Q: The target is a bacterial PilZ domain-containing protein, with this sequence: MDRRRQPRVSALLPVRIWGIDANGLPFIQLATAMNISENGALLEGVRCPLRPGEVVDVQYNRMKAEFVVVWAGRAGTHHEGEIGLQSLPAQPCIWDAYLNRAYEFVGEG
The binder is a nanobody of 126 residues, which starts as: QVQLVESGGGLVQAGGSLRLSCAASGNIYDIYSVGWYRQTPGSQRELVATIRIRRGSYAGNTNYVDSVKGRFTISGDNAKNTVYLQMSSLKPEDTAVYYCNLGDIDSEGFETYQYWGQGTQVTVSS

Co-folded model of the target and the binder:
Amino acid sequence: MDRRRQPRVSALLPVRIWGIDANGLPFIQLATAMNISENGALLEGVRCPLRPGEVVDVQYNRMKAEFVVVWAGRAGTHHEGEIGLQSLPAQPCIWDAYLNRAYEFVGEG
Amino acid sequence: QVQLVESGGGLVQAGGSLRLSCAASGNIYDIYSVGWYRQTPGSQRELVATIRIRRGSYAGNTNYVDSVKGRFTISGDNAKNTVYLQMSSLKPEDTAVYYCNLGDIDSEGFETYQYWGQGTQVTVSS
Repeated sequence: MDRRRQPRVSALLPVRIWGIDANGLPFIQLATAMNISENGALLEGVRCPLRPGEVVDVQYNRMKAEFVVVWAGRAGTHHEGEIGLQSLPAQPCIWDAYLNRAYEFVGEG
Repeated sequence: QVQLVESGGGLVQAGGSLRLSCAASGNIYDIYSVGWYRQTPGSQRELVATIRIRRGSYAGNTNYVDSVKGRFTISGDNAKNTVYLQMSSLKPEDTAVYYCNLGDIDSEGFETYQYWGQGTQVTVSS
């Protein structure tokens, strides 16, 4: 197992996402980022059909970046509306401010 | 504001080809998608093809409705701010008014602005 990735941090971040869905239709919607890392996230509340390989723009606060869908929850399961994302190369980390704040809480015992 | 002009429609025999053009003017930096739709009288507009745009450049992520796959190709020319629909092996059921559509991200909004052209008639005779 490759362990070079940053650990994931639990979160509930409002994000705006947009792109072209699996049916070729343009979409934009609000969603929630749940688990985040420097280059990845789990989103919930996604209401359009997306499949692995689709590219989605994600905006948190004033920052936006492009991600690829690596996993999508099946309709009718408790994972419905969830997607796993990985940032495309050379994209900024759009939740740096949140991650920095979360790391500050590590020292509180 | 963005304005759209479609062209390239006309009458063609079955099996023939046409190339539709959609020229955009105005600020297209925030346009994230371009699509071609078609409509016959009494029906809703249906999707034909879409292409993803990123920062005014065509990103190459294309989608097609199944009935046109292998026959139609959507493409873009960044220098001309123009999107094309190359239609080949045309069938009478492709007869429709074809519309160009752009999806725009409002910088402060929660909705996509949609820009539509006036449409261009394609008629395929048997």
Both chains are numbered sequentially from their first residue. Where does the binder sit?

A: It sits on a patch of strands and loops that offers several kinds of surface. The target's W18, P26, F27 and I28 are hydrophobic, and G19, I20 and G24 lie in loops nearby. D57 and E66 carry negative charge, while R16 and K64 carry positive charge. The starting nanobody reaches this patch with its three binding loops, CDR1, CDR2 and CDR3, helped by a few framework residues. Everything here is computed, not measured: the structures are models, and the outcomes come from a model's own scoring of the interface. Whether any of these designs binds in reality is unknown.

Q: Start with CDR3. Does I105→W/G109→Y reduce how well the binder is predicted to hold the target?

A: Yes, the predicted hold is greatly reduced, so the starting design remains the incumbent. There, the binder's I105 packs against the target's W18 and I28, and the backbone of G109 hydrogen-bonds to R16. For the mutant, the model settles on no reliable placement, so there are no new contacts to read. Both new side chains are large and aromatic, and bulk is a plausible problem, but the pair can't be separated.

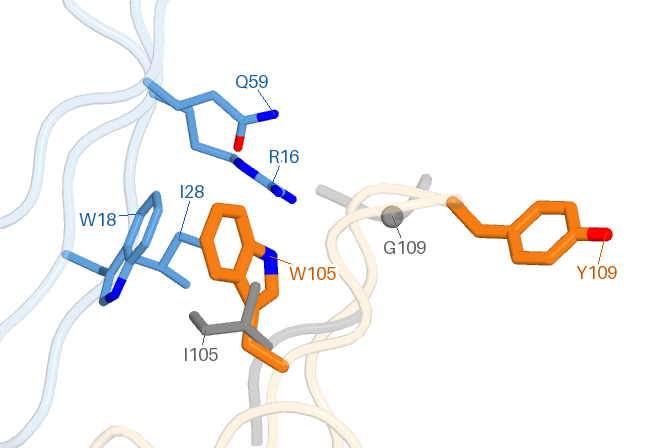
I105→W/G109→Y modelled onto the earlier pose, near the target's R16, W18, I28 and Q59 (old side chains gray, new orange, target blue). These views use one predicted model apiece and draw its polar contacts as dashes; the discussion ignores those that don't recur across predictions.

Q: Next, F110→I, also in CDR3. Would this mutant bind the target weaker than the incumbent, or stronger?

A: Stronger, by prediction, and it becomes the incumbent. F110 has no steady contact with the target, and I110 only grazes the target's R16. The backbone hydrogen bond from the binder's G109 to R16 even disappears. The listed contacts therefore don't explain the gain; perhaps a smaller hydrophobic side chain simply suits this spot better than a large ring.

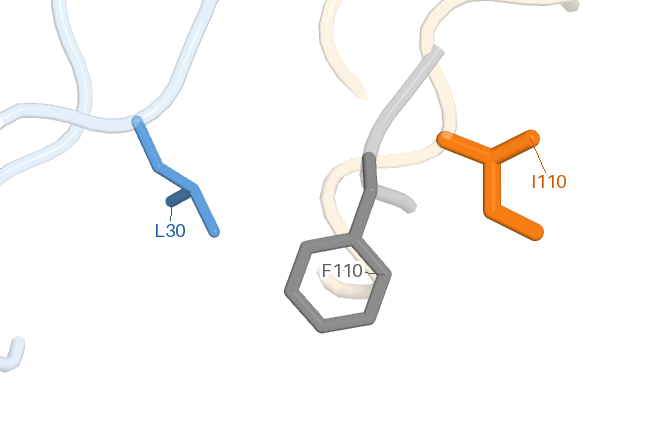
F110→I in CDR3, with the target's L30.

Q: In CDR1, does Y32→S make the binder less sticky toward the target?

A: Yes, much less sticky in the model's estimate, and the incumbent stays. Its Y32 lies across the target's W18, G19, P26 and F27. With serine there, the model finds no dependable pose. The likely reason is lost surface: serine is small and polar, and can't replace a broad aromatic ring against hydrophobic neighbours.

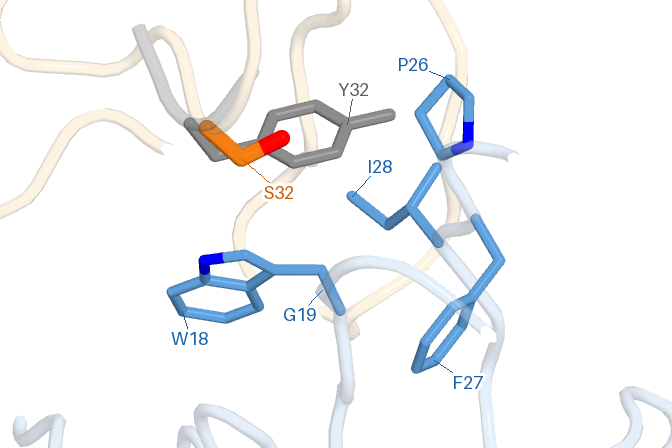
Y32→S modelled onto the earlier pose, with the target's W18, G19, P26, F27 and I28.

Q: Does R52→I, in CDR2, reduce the predicted hold?

A: Yes, severely, and the mutation is not kept. In the incumbent, R52 packs on the target's I20 and V55 and forms salt bridges with D57 and E66. Isoleucine could still offer hydrophobic surface, but it has no charge to answer those acids, which probably accounts for the loss. The mutant's own placement is too uncertain to show more.

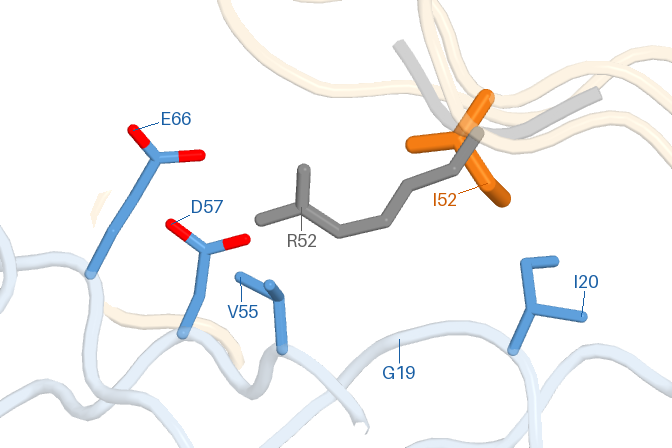
R52→I modelled onto the earlier pose, with the target's G19, I20, V55, D57 and E66.

Q: Back in CDR1, would the Y32→F/S33→I mutant bind weaker than the incumbent, or stronger?

A: Far weaker, according to the prediction, so the incumbent is unchanged. Before the change, Y32 covers W18, G19, P26 and F27 on the target, and S33 packs on I20. Afterwards no trustworthy pose emerges. Phenylalanine keeps the ring but drops the hydroxyl, while isoleucine puts a bulkier, greasier side chain in place of serine. Either change could be the harmful one, and this mutant can't say which.

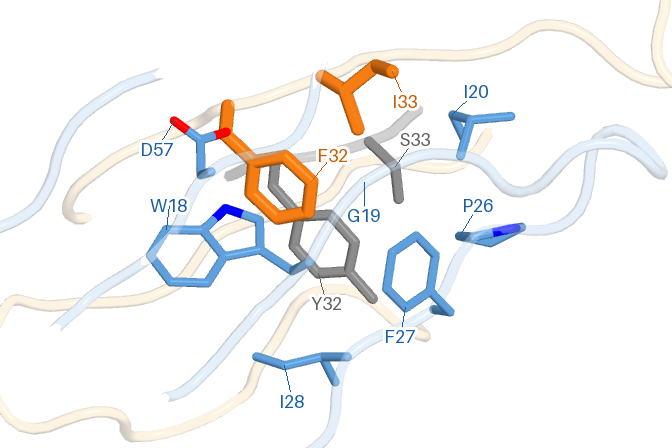
Y32→F/S33→I in CDR1, with the target's W18, G19, I20, P26, F27, I28 and D57.

Q: Now a change across two loops, R55→S in CDR2 with I105→V in CDR3. Is the binder less sticky?

A: Yes, far less sticky as modelled, and the pair is dropped. R55 makes no steady contact in the incumbent, whereas I105 packs on the target's W18. Valine is slightly smaller than isoleucine and might fill that space less well, but serine also removes a positive charge. With no confident placement for the mutant, the blame stays shared.

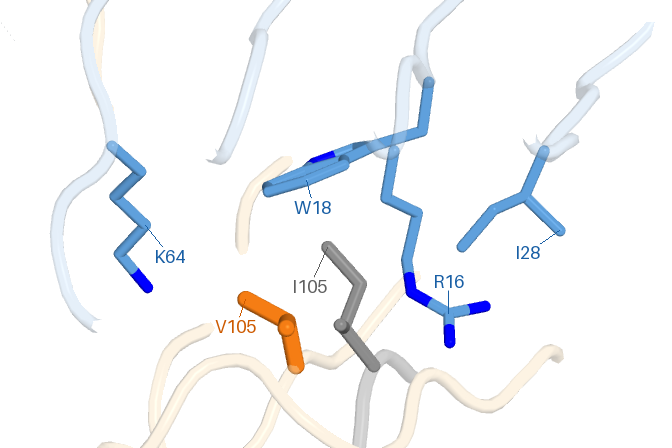
I105→V, from the R55→S/I105→V mutant, with the target's R16, W18, I28 and K64.

Q: Does R54→S, in CDR2, reduce how well the binder is expected to hold on?

A: No, the expected hold becomes firmer, and this mutant is the new incumbent. R54 packs on the target's E66 and forms a salt bridge with it; S54 makes a hydrogen bond to E66 instead. The G109 backbone bond to the target's R16 returns, though the binder's R55 now sits near the like-charged K64. Losing a salt bridge would not normally suggest a gain, so the explanation is tentative: a short polar side chain may fit here with less crowding.

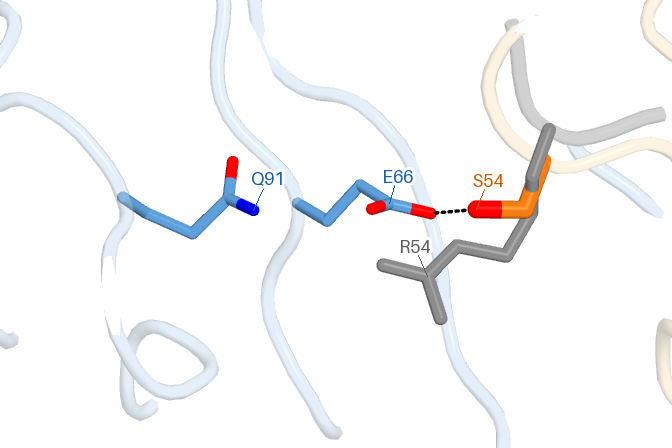
R54→S in CDR2, with the target's E66 and Q91.

Q: Would the S33→I/G109→L mutant bind weaker than the incumbent, or stronger?

A: Much weaker, the model predicts, and the incumbent stays. S33 packs on the target's I20, and the backbone of G109 hydrogen-bonds to R16. The mutant has no pose firm enough to show what replaces those contacts. Both mutations add hydrophobic bulk, so size is a suspect, but this result alone doesn't assign the damage.

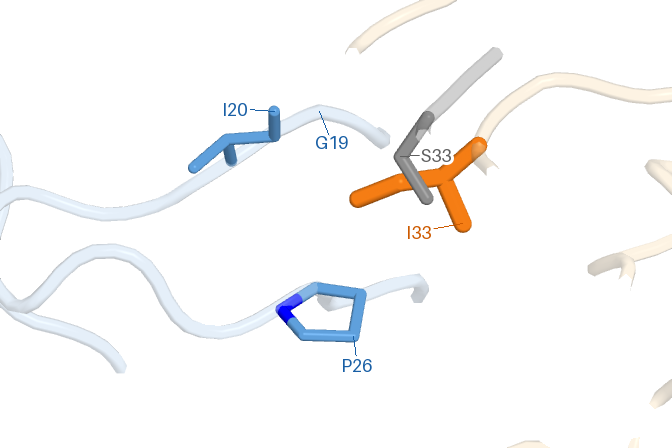
S33→I, from the S33→I/G109→L mutant, with the target's G19, I20 and P26.

Q: Then take G109→L alone. Does the binder become less sticky?

A: No, about equally sticky by prediction, and the incumbent is kept. The G109 backbone bond to the target's R16 is lost, and L109 finds no steady contact of its own. That bond therefore seems to matter little. The result also shifts suspicion for the previous mutant toward S33→I, or toward the two mutations acting together.

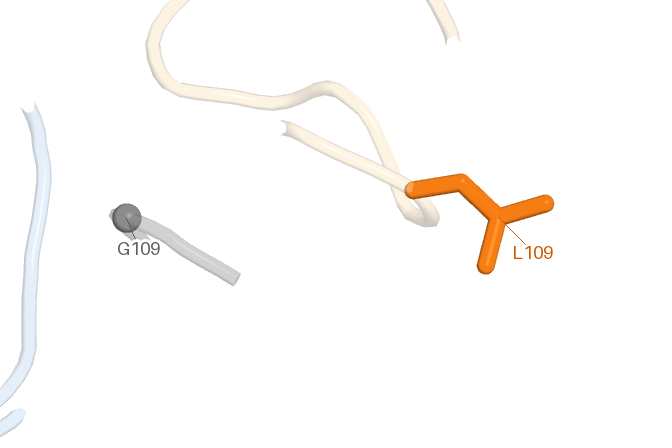
G109→L in CDR3, with the old binder laid onto the new pose and no target residue close enough to be drawn.

Q: Does G56→S/I110→V, spanning CDR2 and CDR3, reduce the predicted hold?

A: No, it firms up, and the incumbent is replaced. G56 has no steady contact, but S56 hydrogen-bonds to the target's E66 through both backbone and side chain. V110 packs on R16, which I110 only grazed. Elsewhere, the binder's S107 gains hydrogen bonds to Q59 and K64, while the G109 backbone bond to R16 goes. The added polar contacts offer a reasonable explanation, but the mutations come together and neither can claim the gain.

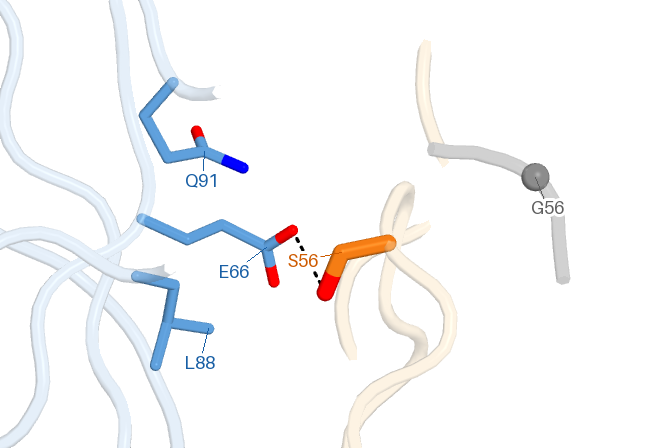
G56→S, from the G56→S/I110→V mutant, with the old binder laid onto the new pose and the target's E66, L88 and Q91.

Q: Would the T50→D mutant, in CDR2, bind weaker or stronger than the incumbent?

A: Far weaker, by the model's reckoning, so T50 stays. Its side chain hydrogen-bonds to the backbone of the target's G24 and packs on that glycine. Aspartate is similar in size but brings a negative charge, which probably sits poorly in this close, uncharged contact. No reliable mutant pose is available to confirm it.

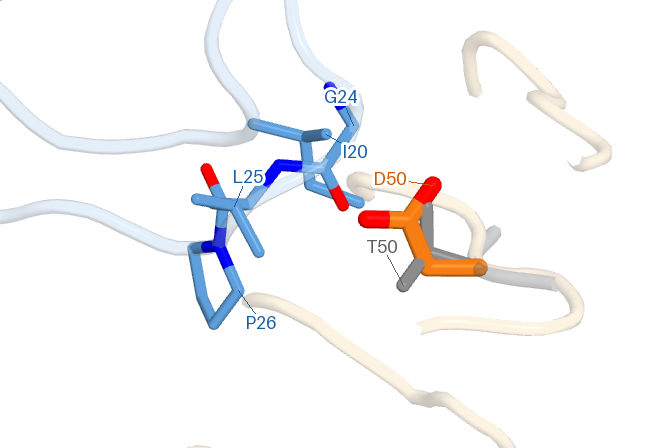
T50→D modelled onto the earlier pose, with the target's I20, G24, L25 and P26.

Q: With S54→H/E108→W, is the binder less sticky?

A: Yes, far less sticky in the prediction, and the incumbent holds its place. S54 hydrogen-bonds to the target's E66, and E108 in CDR3 only brushes R62. Both replacements are larger and carry rings, which may crowd the interface. The mutant's pose is unreliable, and the mutations are not tested apart here.

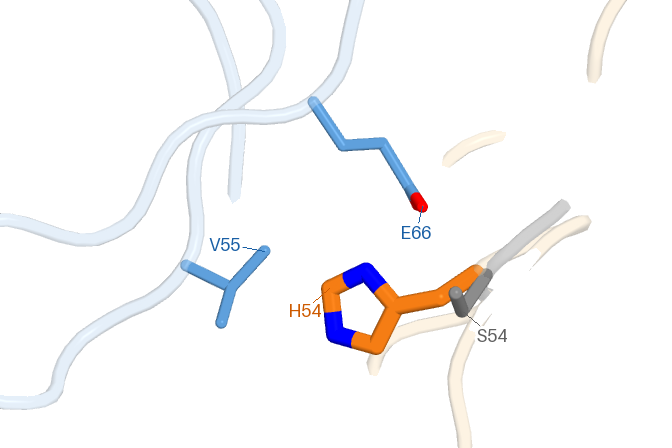
S54→H, from the S54→H/E108→W mutant, with the target's V55 and E66.

Q: Does I105→L reduce the predicted hold?

A: Yes, it is reduced, though not as drastically as in the mutants that lose their pose, and the incumbent stays. I105 packs on the target's W18 and I28; L105 keeps only W18. The G109 backbone bond to R16 reappears, but R55 no longer packs on E66, and S107 loses its hydrogen bonds to Q59 and K64. Leucine is as greasy as isoleucine but differently branched, so shape is the likelier issue.

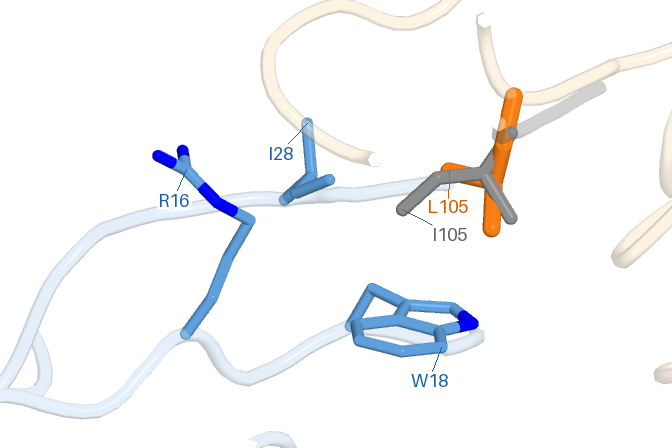
I105→L in CDR3, with the target's R16, W18 and I28.

Q: Would the Y58→H mutant, in CDR2, bind weaker or stronger?

A: Probably neither; the prediction is roughly equal, and the incumbent is retained. Y58 packs on the target's V55 and L88, while H58 keeps only L88. Histidine is smaller but still has a flat aromatic ring, which may be enough at this position.

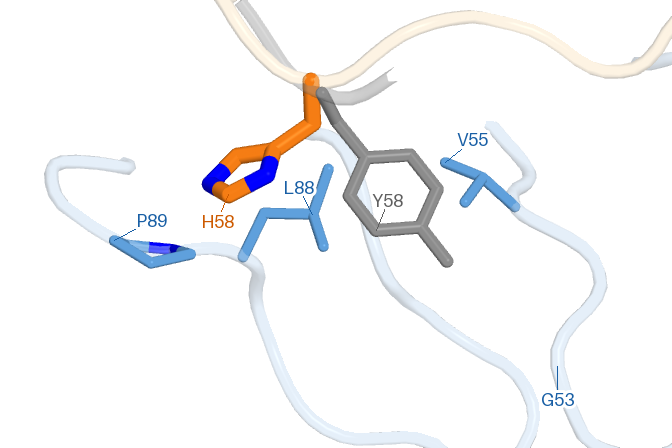
Y58→H in CDR2, with the target's G53, V55, L88 and P89.

Q: And G109→N: less sticky?

A: No, about as sticky as before, as far as the model can tell, so nothing changes hands. In this incumbent G109 has no steady contact with the target, and N109 has none either. A modest polar side chain seems neither to help nor to hurt.

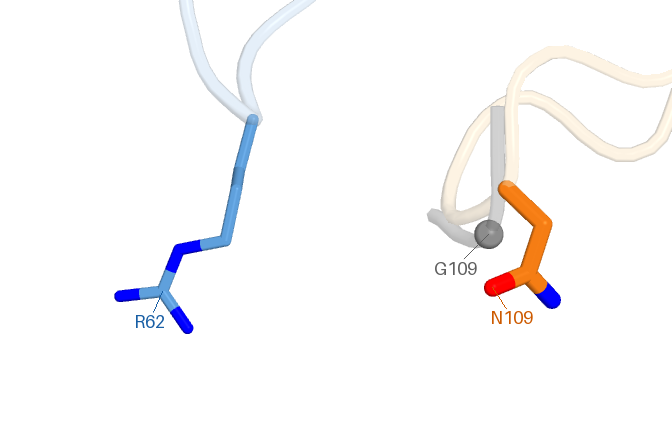
G109→N in CDR3, with the target's R62.

Q: Does S56→I/G109→D reduce the predicted hold?

A: Yes, it is reduced, and the incumbent remains. S56 hydrogen-bonds to the target's E66 through backbone and side chain; I56 merely skims E66, P89 and Q91. R55 stops packing on E66, and S107 loses its hydrogen bond to K64. Isoleucine can't offer a polar side chain to E66, which is a likely cause. D109 makes no steady contact, but its new charge can't be ruled out as a contributor.

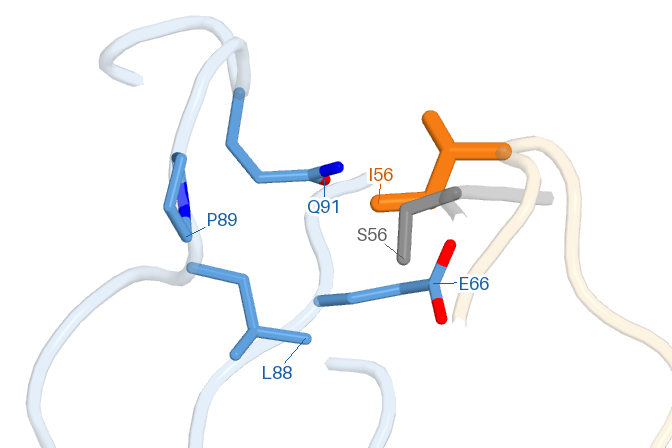
S56→I, from the S56→I/G109→D mutant, with the target's E66, L88, P89 and Q91.

Q: Would S54→W alone bind weaker than the incumbent, or stronger?

A: Far weaker, in the model's view, and S54 stays. Its hydrogen bond to the target's E66 has no visible successor, because the mutant has no confident pose. Tryptophan is much larger than serine, so crowding is the simplest inference.

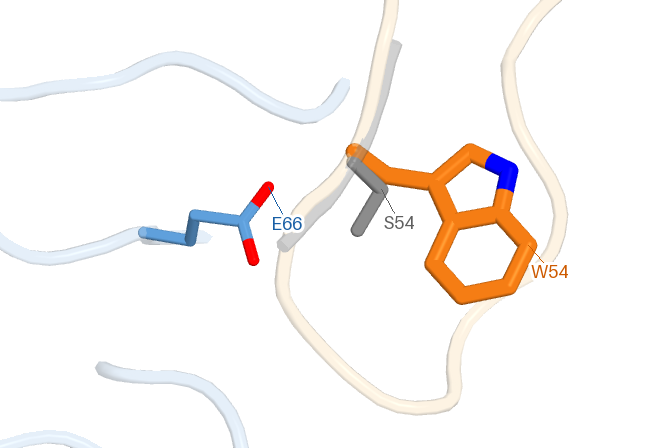
S54→W in CDR2, with the target's E66.

Q: Which design is the best overall, then?

A: The G56→S/I110→V mutant, which also carries R54→S from earlier. Against the starting nanobody, its net changes are R54→S/G56→S/F110→V. It is predicted to bind far more strongly than the start, though the model is only moderately confident in its interface. Its sequence is: QVQLVESGGGLVQAGGSLRLSCAASGNIYDIYSVGWYRQTPGSQRELVATIRISRSSYAGNTNYVDSVKGRFTISGDNAKNTVYLQMSSLKPEDTAVYYCNLGDIDSEGVETYQYWGQGTQVTVSS

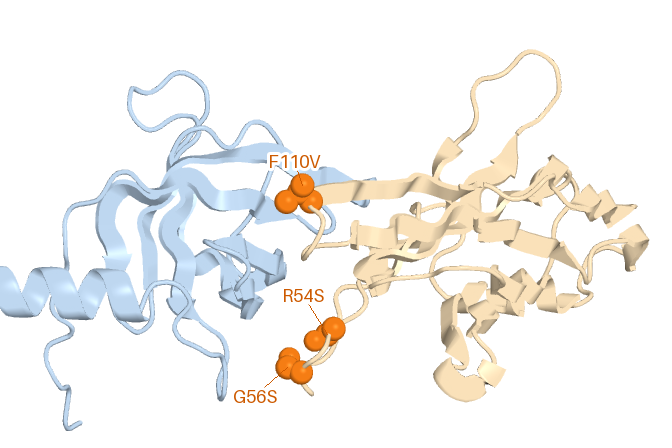
The whole final complex, with the target pale blue, the binder pale orange, and the side chains that differ from the start shown as orange spheres.

Q: What does this target want from a binder?

A: The predictions favor a broad aromatic residue at position 32, lying against the target's W18, G19 and P26. Serine fails there, and phenylalanine is tested only alongside S33→I. Position 33 is best left small, since isoleucine does badly in both pairings, though never tested alone. At 105, isoleucine suits W18 and I28; leucine alone is predicted to be weaker, while valine and tryptophan appear only in poorly scoring pairs.

The acidic side of the site favors a positive charge at 52, facing E66 and D57. Position 54 wants a short polar side chain near E66: serine is predicted to beat arginine, and tryptophan is strongly disfavored. Serine also looks suitable at 56, although each test there includes a second mutation. At 50, threonine suits G24, and a negative charge is best avoided.

Some positions are more forgiving. Histidine can stand in for tyrosine at 58, and 109 accepts leucine or asparagine with little predicted change. At 110, isoleucine improves on phenylalanine; valine appears in the best design, but its own share is unknown. Overall, the predictions favor keeping the aromatic and arginine anchors, using small polar groups around E66, and avoiding bulk where the fit is close.